# Fitting a nanobody to an acidic face of PqqD

How does a protein grip a surface where acidic side chains lie among polar and greasy ones? Burying a carboxylate costs water contacts that the binder must replace, while nonpolar patches call for a close fit. This is the problem posed by coenzyme PQQ synthesis protein D (PqqD) from Cecembia lonarensis. The structures here are computed, not measured, so read every effect on binding as a prediction.

Target sequence: MHKSIQKETMKVKAESVYRVQEERILFTELGDEGVIYDMGKNDYFSLNETYCSIFLKIRKGLGMAGIVQELVEEYAVDQATCEKEVRDVIQELMKRGFIHEVVA

Starting nanobody (VHH): QVQLQESGGGLVQAGGSLRLSCAASGNIINFNAMGWYRQAPGKERELVAGIYRSGKTKYADSVKGRFTISRDNAKNTVYLQMNSLKPEDTAVYYCAVSVSFGSYRESDMAYWGQGTQVTVSS

Predicted structure:
Amino acid sequence: MHKSIQKETMKVKAESVYRVQEERILFTELGDEGVIYDMGKNDYFSLNETYCSIFLKIRKGLGMAGIVQELVEEYAVDQATCEKEVRDVIQELMKRGFIHEVVA
Amino acid sequence: QVQLQESGGGLVQAGGSLRLSCAASGNIINFNAMGWYRQAPGKERELVAGIYRSGKTKYADSVKGRFTISRDNAKNTVYLQMNSLKPEDTAVYYCAVSVSFGSYRESDMAYWGQGTQVTVSS
Repeated sequence: MHKSIQKETMKVKAESVYRVQEERILFTELGDEGVIYDMGKNDYFSLNETYCSIFLKIRKGLGMAGIVQELVEEYAVDQATCEKEVRDVIQELMKRGFIHEVVA
Repeated sequence: QVQLQESGGGLVQAGGSLRLSCAASGNIINFNAMGWYRQAPGKERELVAGIYRSGKTKYADSVKGRFTISRDNAKNTVYLQMNSLKPEDTAVYYCAVSVSFGSYRESDMAYWGQGTQVTVSS
């Protein structure tokens, strides 16, 4: 059964894992930042350093908990602040269709 | 609400030094990156130096090796030590605080100081 988005419940749990929609987008690094070209919409999305860092960790296979753990170490940011920013970024990337959750 | 107070600007001879300070007060957002921008007459505002909570720094190429950014977390204050000043360093210097823990993009700056003038005479 195809999982519906009509509830618009975008759960970002600690154990969640995500995958990049490689067939829809092209990603380019620009120093610490990046750009996504959305081939489906023929449009560009600019990634600041925070977005880019999170996107790259998703691309290498880290889930929510792993992403937060690495960022807390790298930026010396507190756990709660980091979780909120990561959650917000993941929700936006999912909303735009650039990533999807891997469902067991 | 966050308020930023710059100090330490002024007039200096080429080759001289200045030390800028920026104190943050109010409802301070923990773990925000803080930094310095500058705007010379007729130019766009540019990042000069930034410092992350981790202590990691970044610098514009034009100031690398001459300027040093540092922070005092207990005082929520950042400093910019500017050595070997050149006339092209003449600008209004702004302190800014990012909305994100990891971005120094100008559009991501939530709070700005009023600016302090730095003038380097030849």

Numbering runs sequentially along each chain, without an antibody scheme. Each candidate is made from and compared with the working design, the best so far, which begins as the starting nanobody.

## The CDR2 and CDR3 contacts

What does F101K do? The binder's Phe101, in CDR3, nestles among target Thr50, Leu71, Tyr75, Val77 and Glu85, and its backbone hydrogen-bonds to Glu85.

Result: The substitution is predicted to be severely damaging, and no reliable binding pose emerges. Lysine could pair with a glutamate, but probably cannot replace a broad ring in these largely nonpolar surroundings.

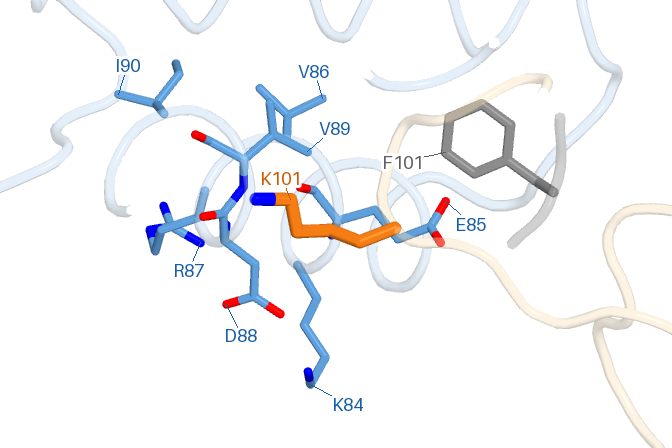
F101K overlaid on the earlier pose near target Lys84, Glu85 and Asp88, with the old side chain gray, the new one orange and target residues blue. Dashes in these pictures mark polar contacts in a single prediction; some don't hold up in repeat predictions, and the text doesn't count them.

How do Y52Q and S103H fare together? Binder Tyr52, in CDR2, hydrogen-bonds to target Glu49 and lies against Glu49 and Tyr75. Binder Ser103, in CDR3, rests on target Asn48.

Result: The candidate ranks far worse, with its placement uncertain. Losing the ring at 52 or adding bulk at 103 could be responsible.

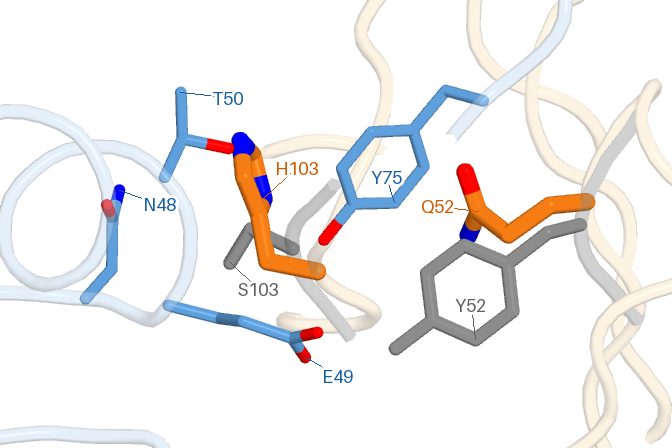
Y52Q and S103H with target Asn48, Glu49, Thr50 and Tyr75.

Can R105Q stand in for an arginine? The binder's Arg105, in CDR3, forms a salt bridge with target Glu33, hydrogen-bonds to Ser46 and the Leu47 backbone, and leans on Asn48.

Result: The change is predicted to be highly damaging and leaves no dependable pose. Shorter and neutral, glutamine cannot make the salt bridge and probably cannot span the same partners.

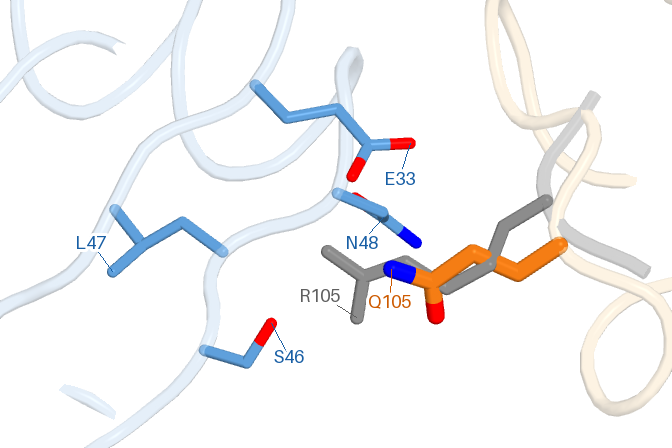
R105Q overlaid on the earlier pose beside target Glu33, Ser46, Leu47 and Asn48.

What follows from F31H with G102S? Binder Phe31, in CDR1, has no consistent target contact, while Gly102, in CDR3, hydrogen-bonds through its backbone to target Thr50.

Result: This pair ranks worse. His31 gains a hydrogen bond to target Asp78, and Ser102 bonds to Thr50 and touches Tyr75. These contacts do not explain the decline, and neither substitution can be blamed alone.

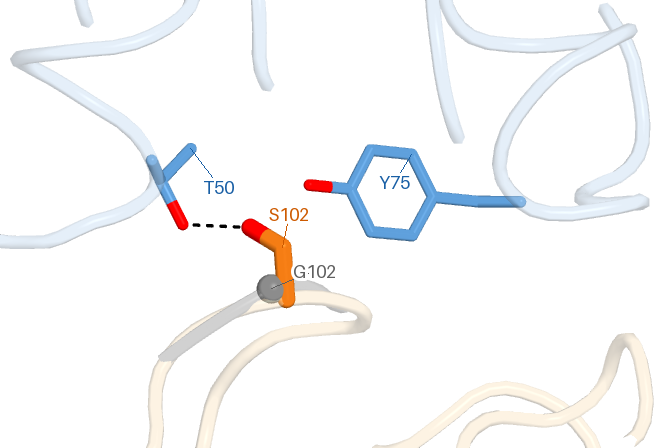
G102S with target Thr50 and Tyr75.

How does the interface respond to S54W? The binder's Ser54, in CDR2, sits against target Tyr75.

Result: The candidate ranks far worse and cannot be placed reliably. Tryptophan offers more surface, but probably finds no room where the loop approaches the target so closely.

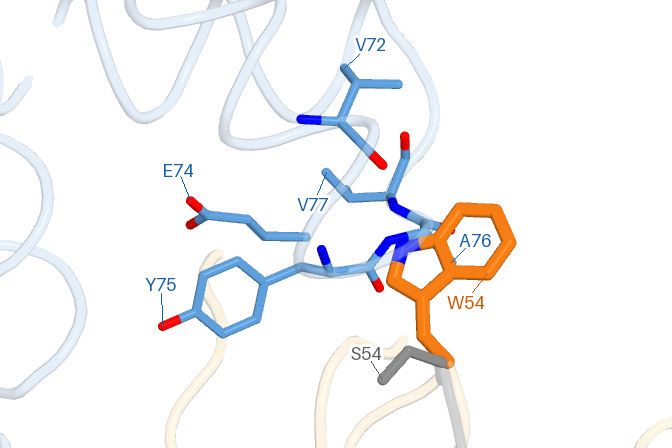
S54W overlaid on the earlier pose near target Glu74, Tyr75, Ala76 and Val77.

What about S100P? Binder Ser100, in CDR3, hydrogen-bonds to target Thr50 and Glu85.

Result: Proline is predicted to be very damaging, and the pose becomes uncertain. It removes the backbone NH and restricts the chain, which may distort the loop right beside Phe101.

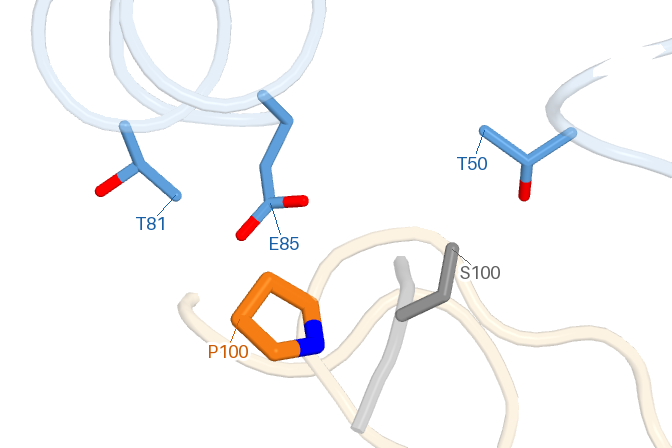
S100P with target Thr50, Thr81 and Glu85.

Does S103R suit this acidic surface? The binder's Ser103 has only target Asn48 as a partner.

Result: It ranks far worse, with no trustworthy pose. Despite the attractive charge, arginine may be too large here, a reading that also fits the earlier histidine.

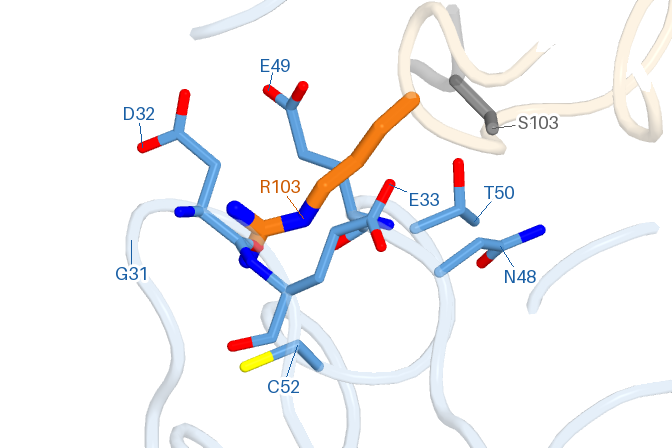
S103R overlaid on the earlier pose near target Asp32, Glu33, Asn48 and Glu49.

## The CDR3 loop and its neighbors

What happens with N30M, V99I and G102A? Binder Asn30, in CDR1, makes no lasting target contact. In CDR3, Val99 grazes target Glu85, and Gly102 has its backbone bond to Thr50.

Result: The combination is predicted to be advantageous and becomes the working design. Ala102 keeps the backbone bond and now fits against target Glu49, Thr50 and Tyr75, while binder Lys56 gains a salt bridge to Glu49. Met30 and Ile99 engage the target no more than their predecessors. The alanine methyl plausibly fills a small gap, though its contribution is not isolated.

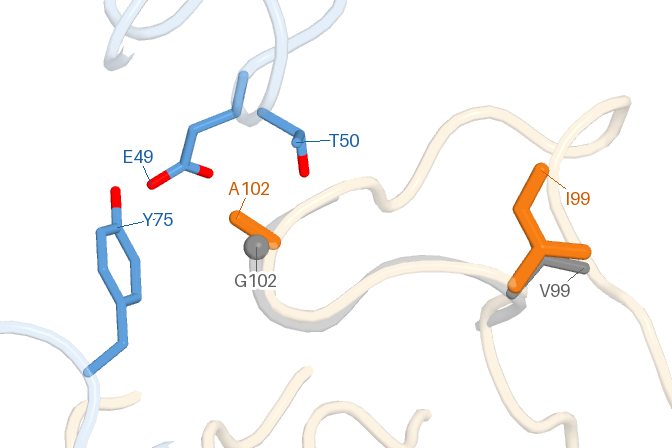
G102A and V99I with target Glu49, Thr50 and Tyr75.

How does S100P behave in this new setting? The binder's Ser100 now hydrogen-bonds to target Thr50 alone.

Result: Again it ranks far worse and yields no reliable pose. The repeat suggests that proline's backbone constraint suits neither version of the loop.

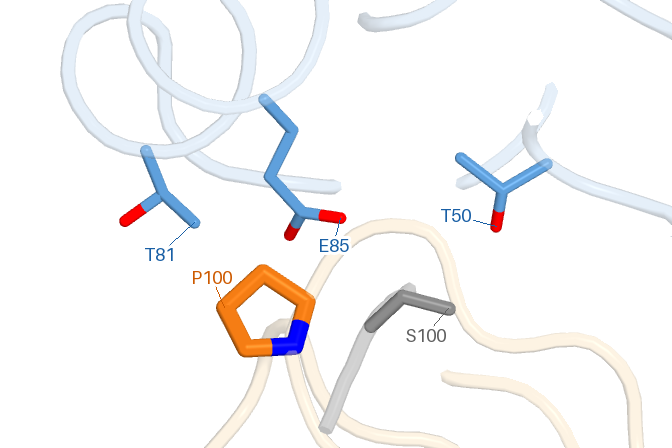
S100P overlaid on the earlier pose beside target Thr50, Thr81 and Glu85.

What is the effect of Y52V? Binder Tyr52 still lies against target Glu49 and Tyr75, with a hydrogen bond to Glu49.

Result: Valine is predicted to be strongly damaging. It keeps contact with Tyr75 but loses Glu49 entirely. Tyrosine's reach, ring and hydroxyl probably let it serve both partners at once.

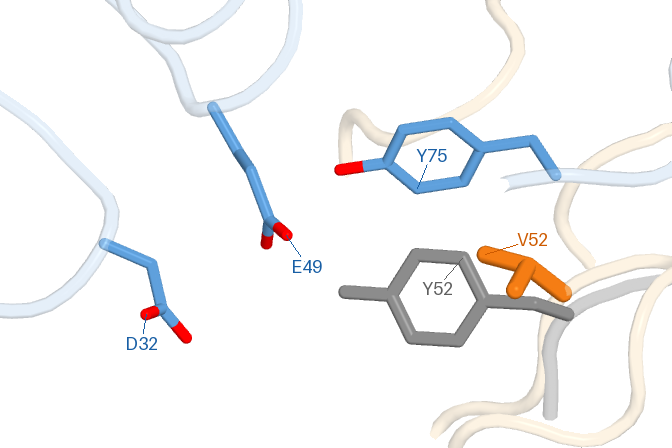
Y52V with target Asp32, Glu49 and Tyr75.

Where do I99M and D108S lead? In the binder's CDR3, Ile99 brushes target Glu85 and Asp108 hydrogen-bonds to target Asn48.

Result: The candidate ranks far worse, without a settled pose. Serine may be too short to reach Asn48, or methionine may support the loop differently.

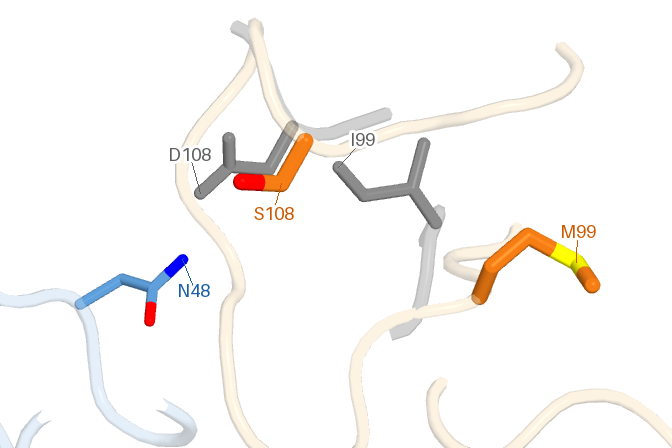
I99M and D108S overlaid on the earlier pose near target Asn48.

How do S100D and R105K compare with the residues they replace? Binder Ser100 bonds to target Thr50, while Arg105 engages Glu33, Ser46, the Leu47 backbone and Asn48.

Result: Together they are predicted to be severely damaging, and no convincing pose remains. Lysine keeps the charge but lacks arginine's fan of hydrogen-bond donors, and aspartate could be repelled by target Glu85. Either might suffice.

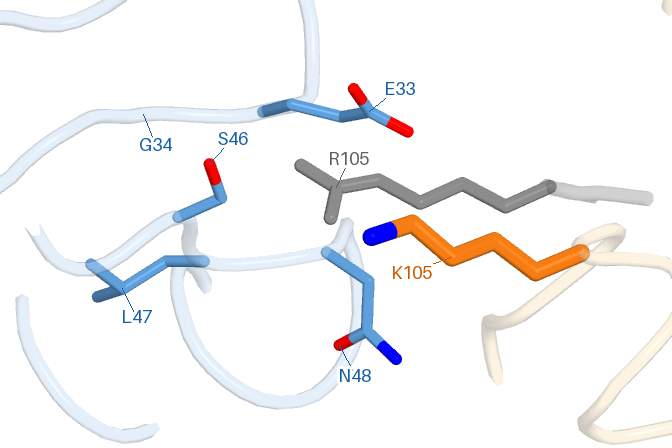
R105K with target Glu33, Ser46, Leu47 and Asn48.

What comes of S103Y with D108I? Both original binder residues meet target Asn48, Ser103 by close contact and Asp108 by a hydrogen bond.

Result: The pair ranks far worse and leaves the binding geometry unresolved. Tyrosine may crowd position 103, as suspected for histidine and arginine, and isoleucine's side chain cannot hydrogen-bond.

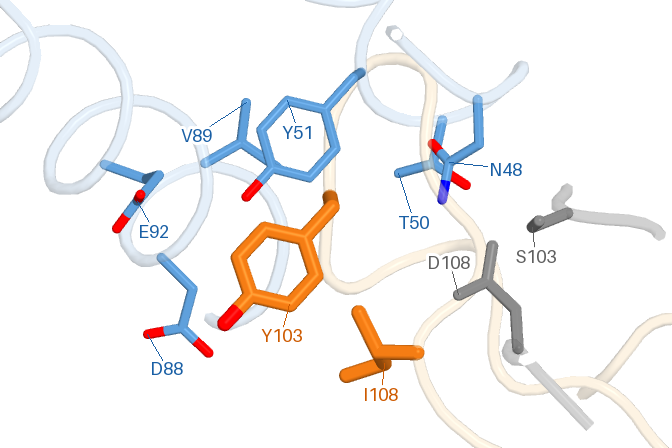
S103Y and D108I overlaid on the earlier pose near target Asn48, Thr50 and Tyr51.

## CDR1 and the aromatic contacts

What do I29G and F101L bring? Binder Ile29, in CDR1, has no regular target partner, while Phe101 occupies the patch formed by target Thr50, Leu71, Tyr75, Val77 and Glu85.

Result: The modeled effect is very damaging, with no dependable pose. Leucine is nonpolar but may underfill the patch. Glycine could also loosen CDR1, so the cause stays open.

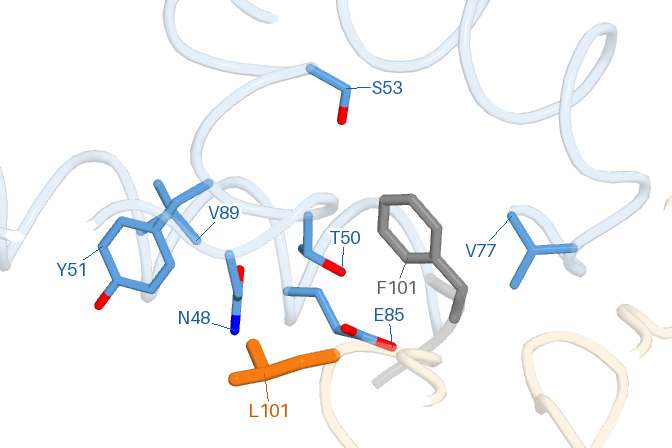
F101L overlaid on the earlier pose near target Thr50, Tyr51, Val77 and Glu85.

How does S100Y fare? The binder's Ser100 offers a small hydroxyl-bearing side chain and a hydrogen bond to target Thr50.

Result: Tyrosine ranks better, and this candidate becomes the working design. The hydrogen bond is gone, but Tyr100 lies against target Thr50 and Tyr51. The added surface probably more than repays the loss, which suggests that proline's trouble lies in its geometry more than in the missing serine bond.

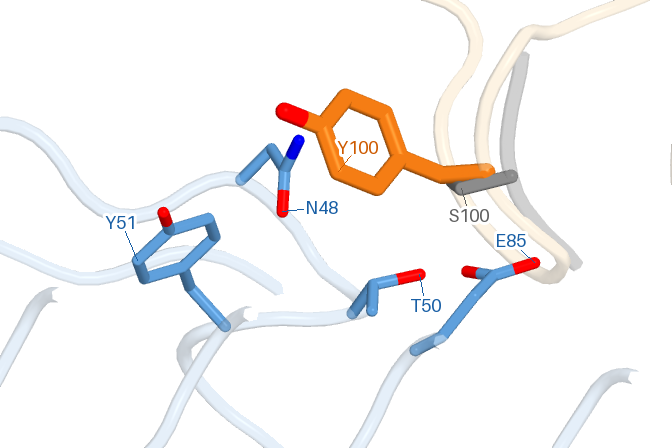
S100Y with target Asn48, Thr50, Tyr51 and Glu85.

What changes with I29T and Y104F? Neither binder Ile29, in CDR1, nor Tyr104, in CDR3, contacts the target consistently.

Result: The pair is predicted to be advantageous, and both are carried into the working design. Thr29 lightly touches target Asp78 and Thr81, Phe104 still has no steady partner, and binder Arg53 now rests against target Ala76. These modest changes do not clearly explain the gain or show which substitution matters.

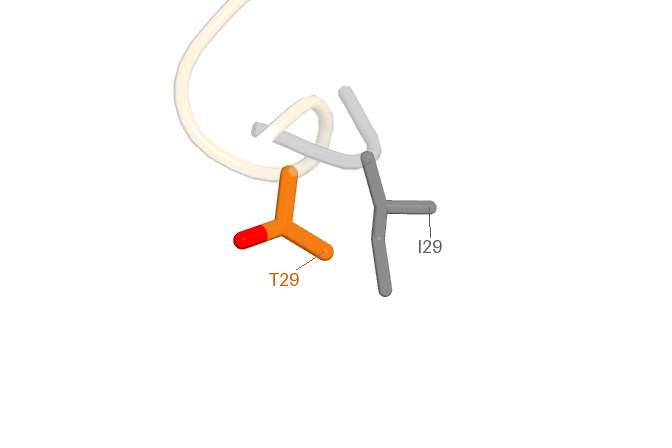
I29T, with no target residue close enough to be drawn.

What is the outcome of Y52L, Y100F and F101P together? Binder Tyr52 meets target Glu49 and Tyr75, Tyr100 covers Thr50 and Tyr51, and Phe101 fills its patch while its backbone bonds to Glu85.

Result: The candidate ranks far worse and has no reliable pose. Leucine cannot keep the side-chain bond to Glu49, and proline removes both the ring and the backbone NH at 101. Those likely costs obscure any effect of Y100F.

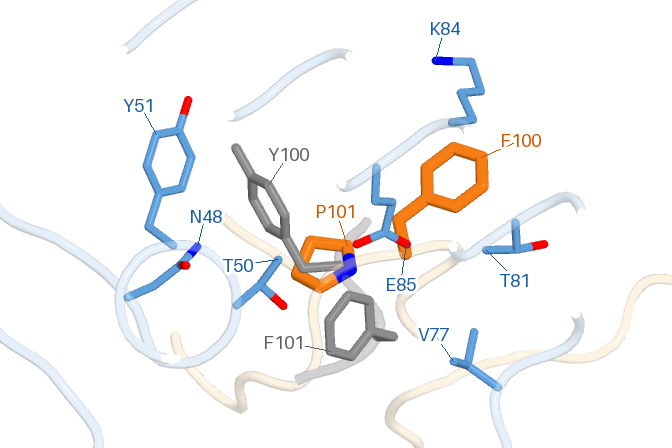
Y100F and F101P overlaid on the earlier pose near target Thr50, Tyr51, Val77 and Glu85.

## The interface as a whole

The best design carries I29T, N30M, V99I, S100Y, G102A and Y104F. It ranks far better than the starting nanobody, and its interface is predicted with confidence.

Final sequence: QVQLQESGGGLVQAGGSLRLSCAASGNITMFNAMGWYRQAPGKERELVAGIYRSGKTKYADSVKGRFTISRDNAKNTVYLQMNSLKPEDTAVYYCAVSIYFASFRESDMAYWGQGTQVTVSS

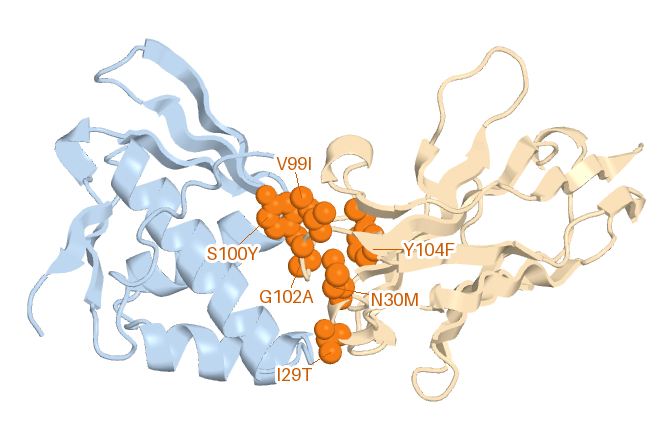
The final complex, with the target pale blue, the binder pale orange and side chains that differ from the start as orange spheres.

What does this target want from a binder? The predictions favor well-placed aromatic rings: Phe101 in the patch around target Leu71, Tyr75 and Val77, Tyr52 across Glu49 and Tyr75, and Tyr100 against Thr50 and Tyr51. Between them, they favor small binder residues: Ser54 by target Tyr75, Ser103 by Asn48, and Ala102 by Glu49 and Tyr75, although alanine's benefit appears only alongside other substitutions.

They also favor charge with the proper reach, above all binder Arg105 linking target Glu33, Ser46 and the Leu47 backbone. Binder Lys58 pairs with target Asp32 and Glu49, and Asp108 bonds to Asn48, though neither is tested alone.

The predictions argue against proline at binder position 100, bulk at 54 or 103, and giving up the rings at 52 and 101 or the arginine at 105. Even on this acidic face, added positive charge at 101 or 103 is disfavored, apparently because a side chain must fit its site before its charge can help.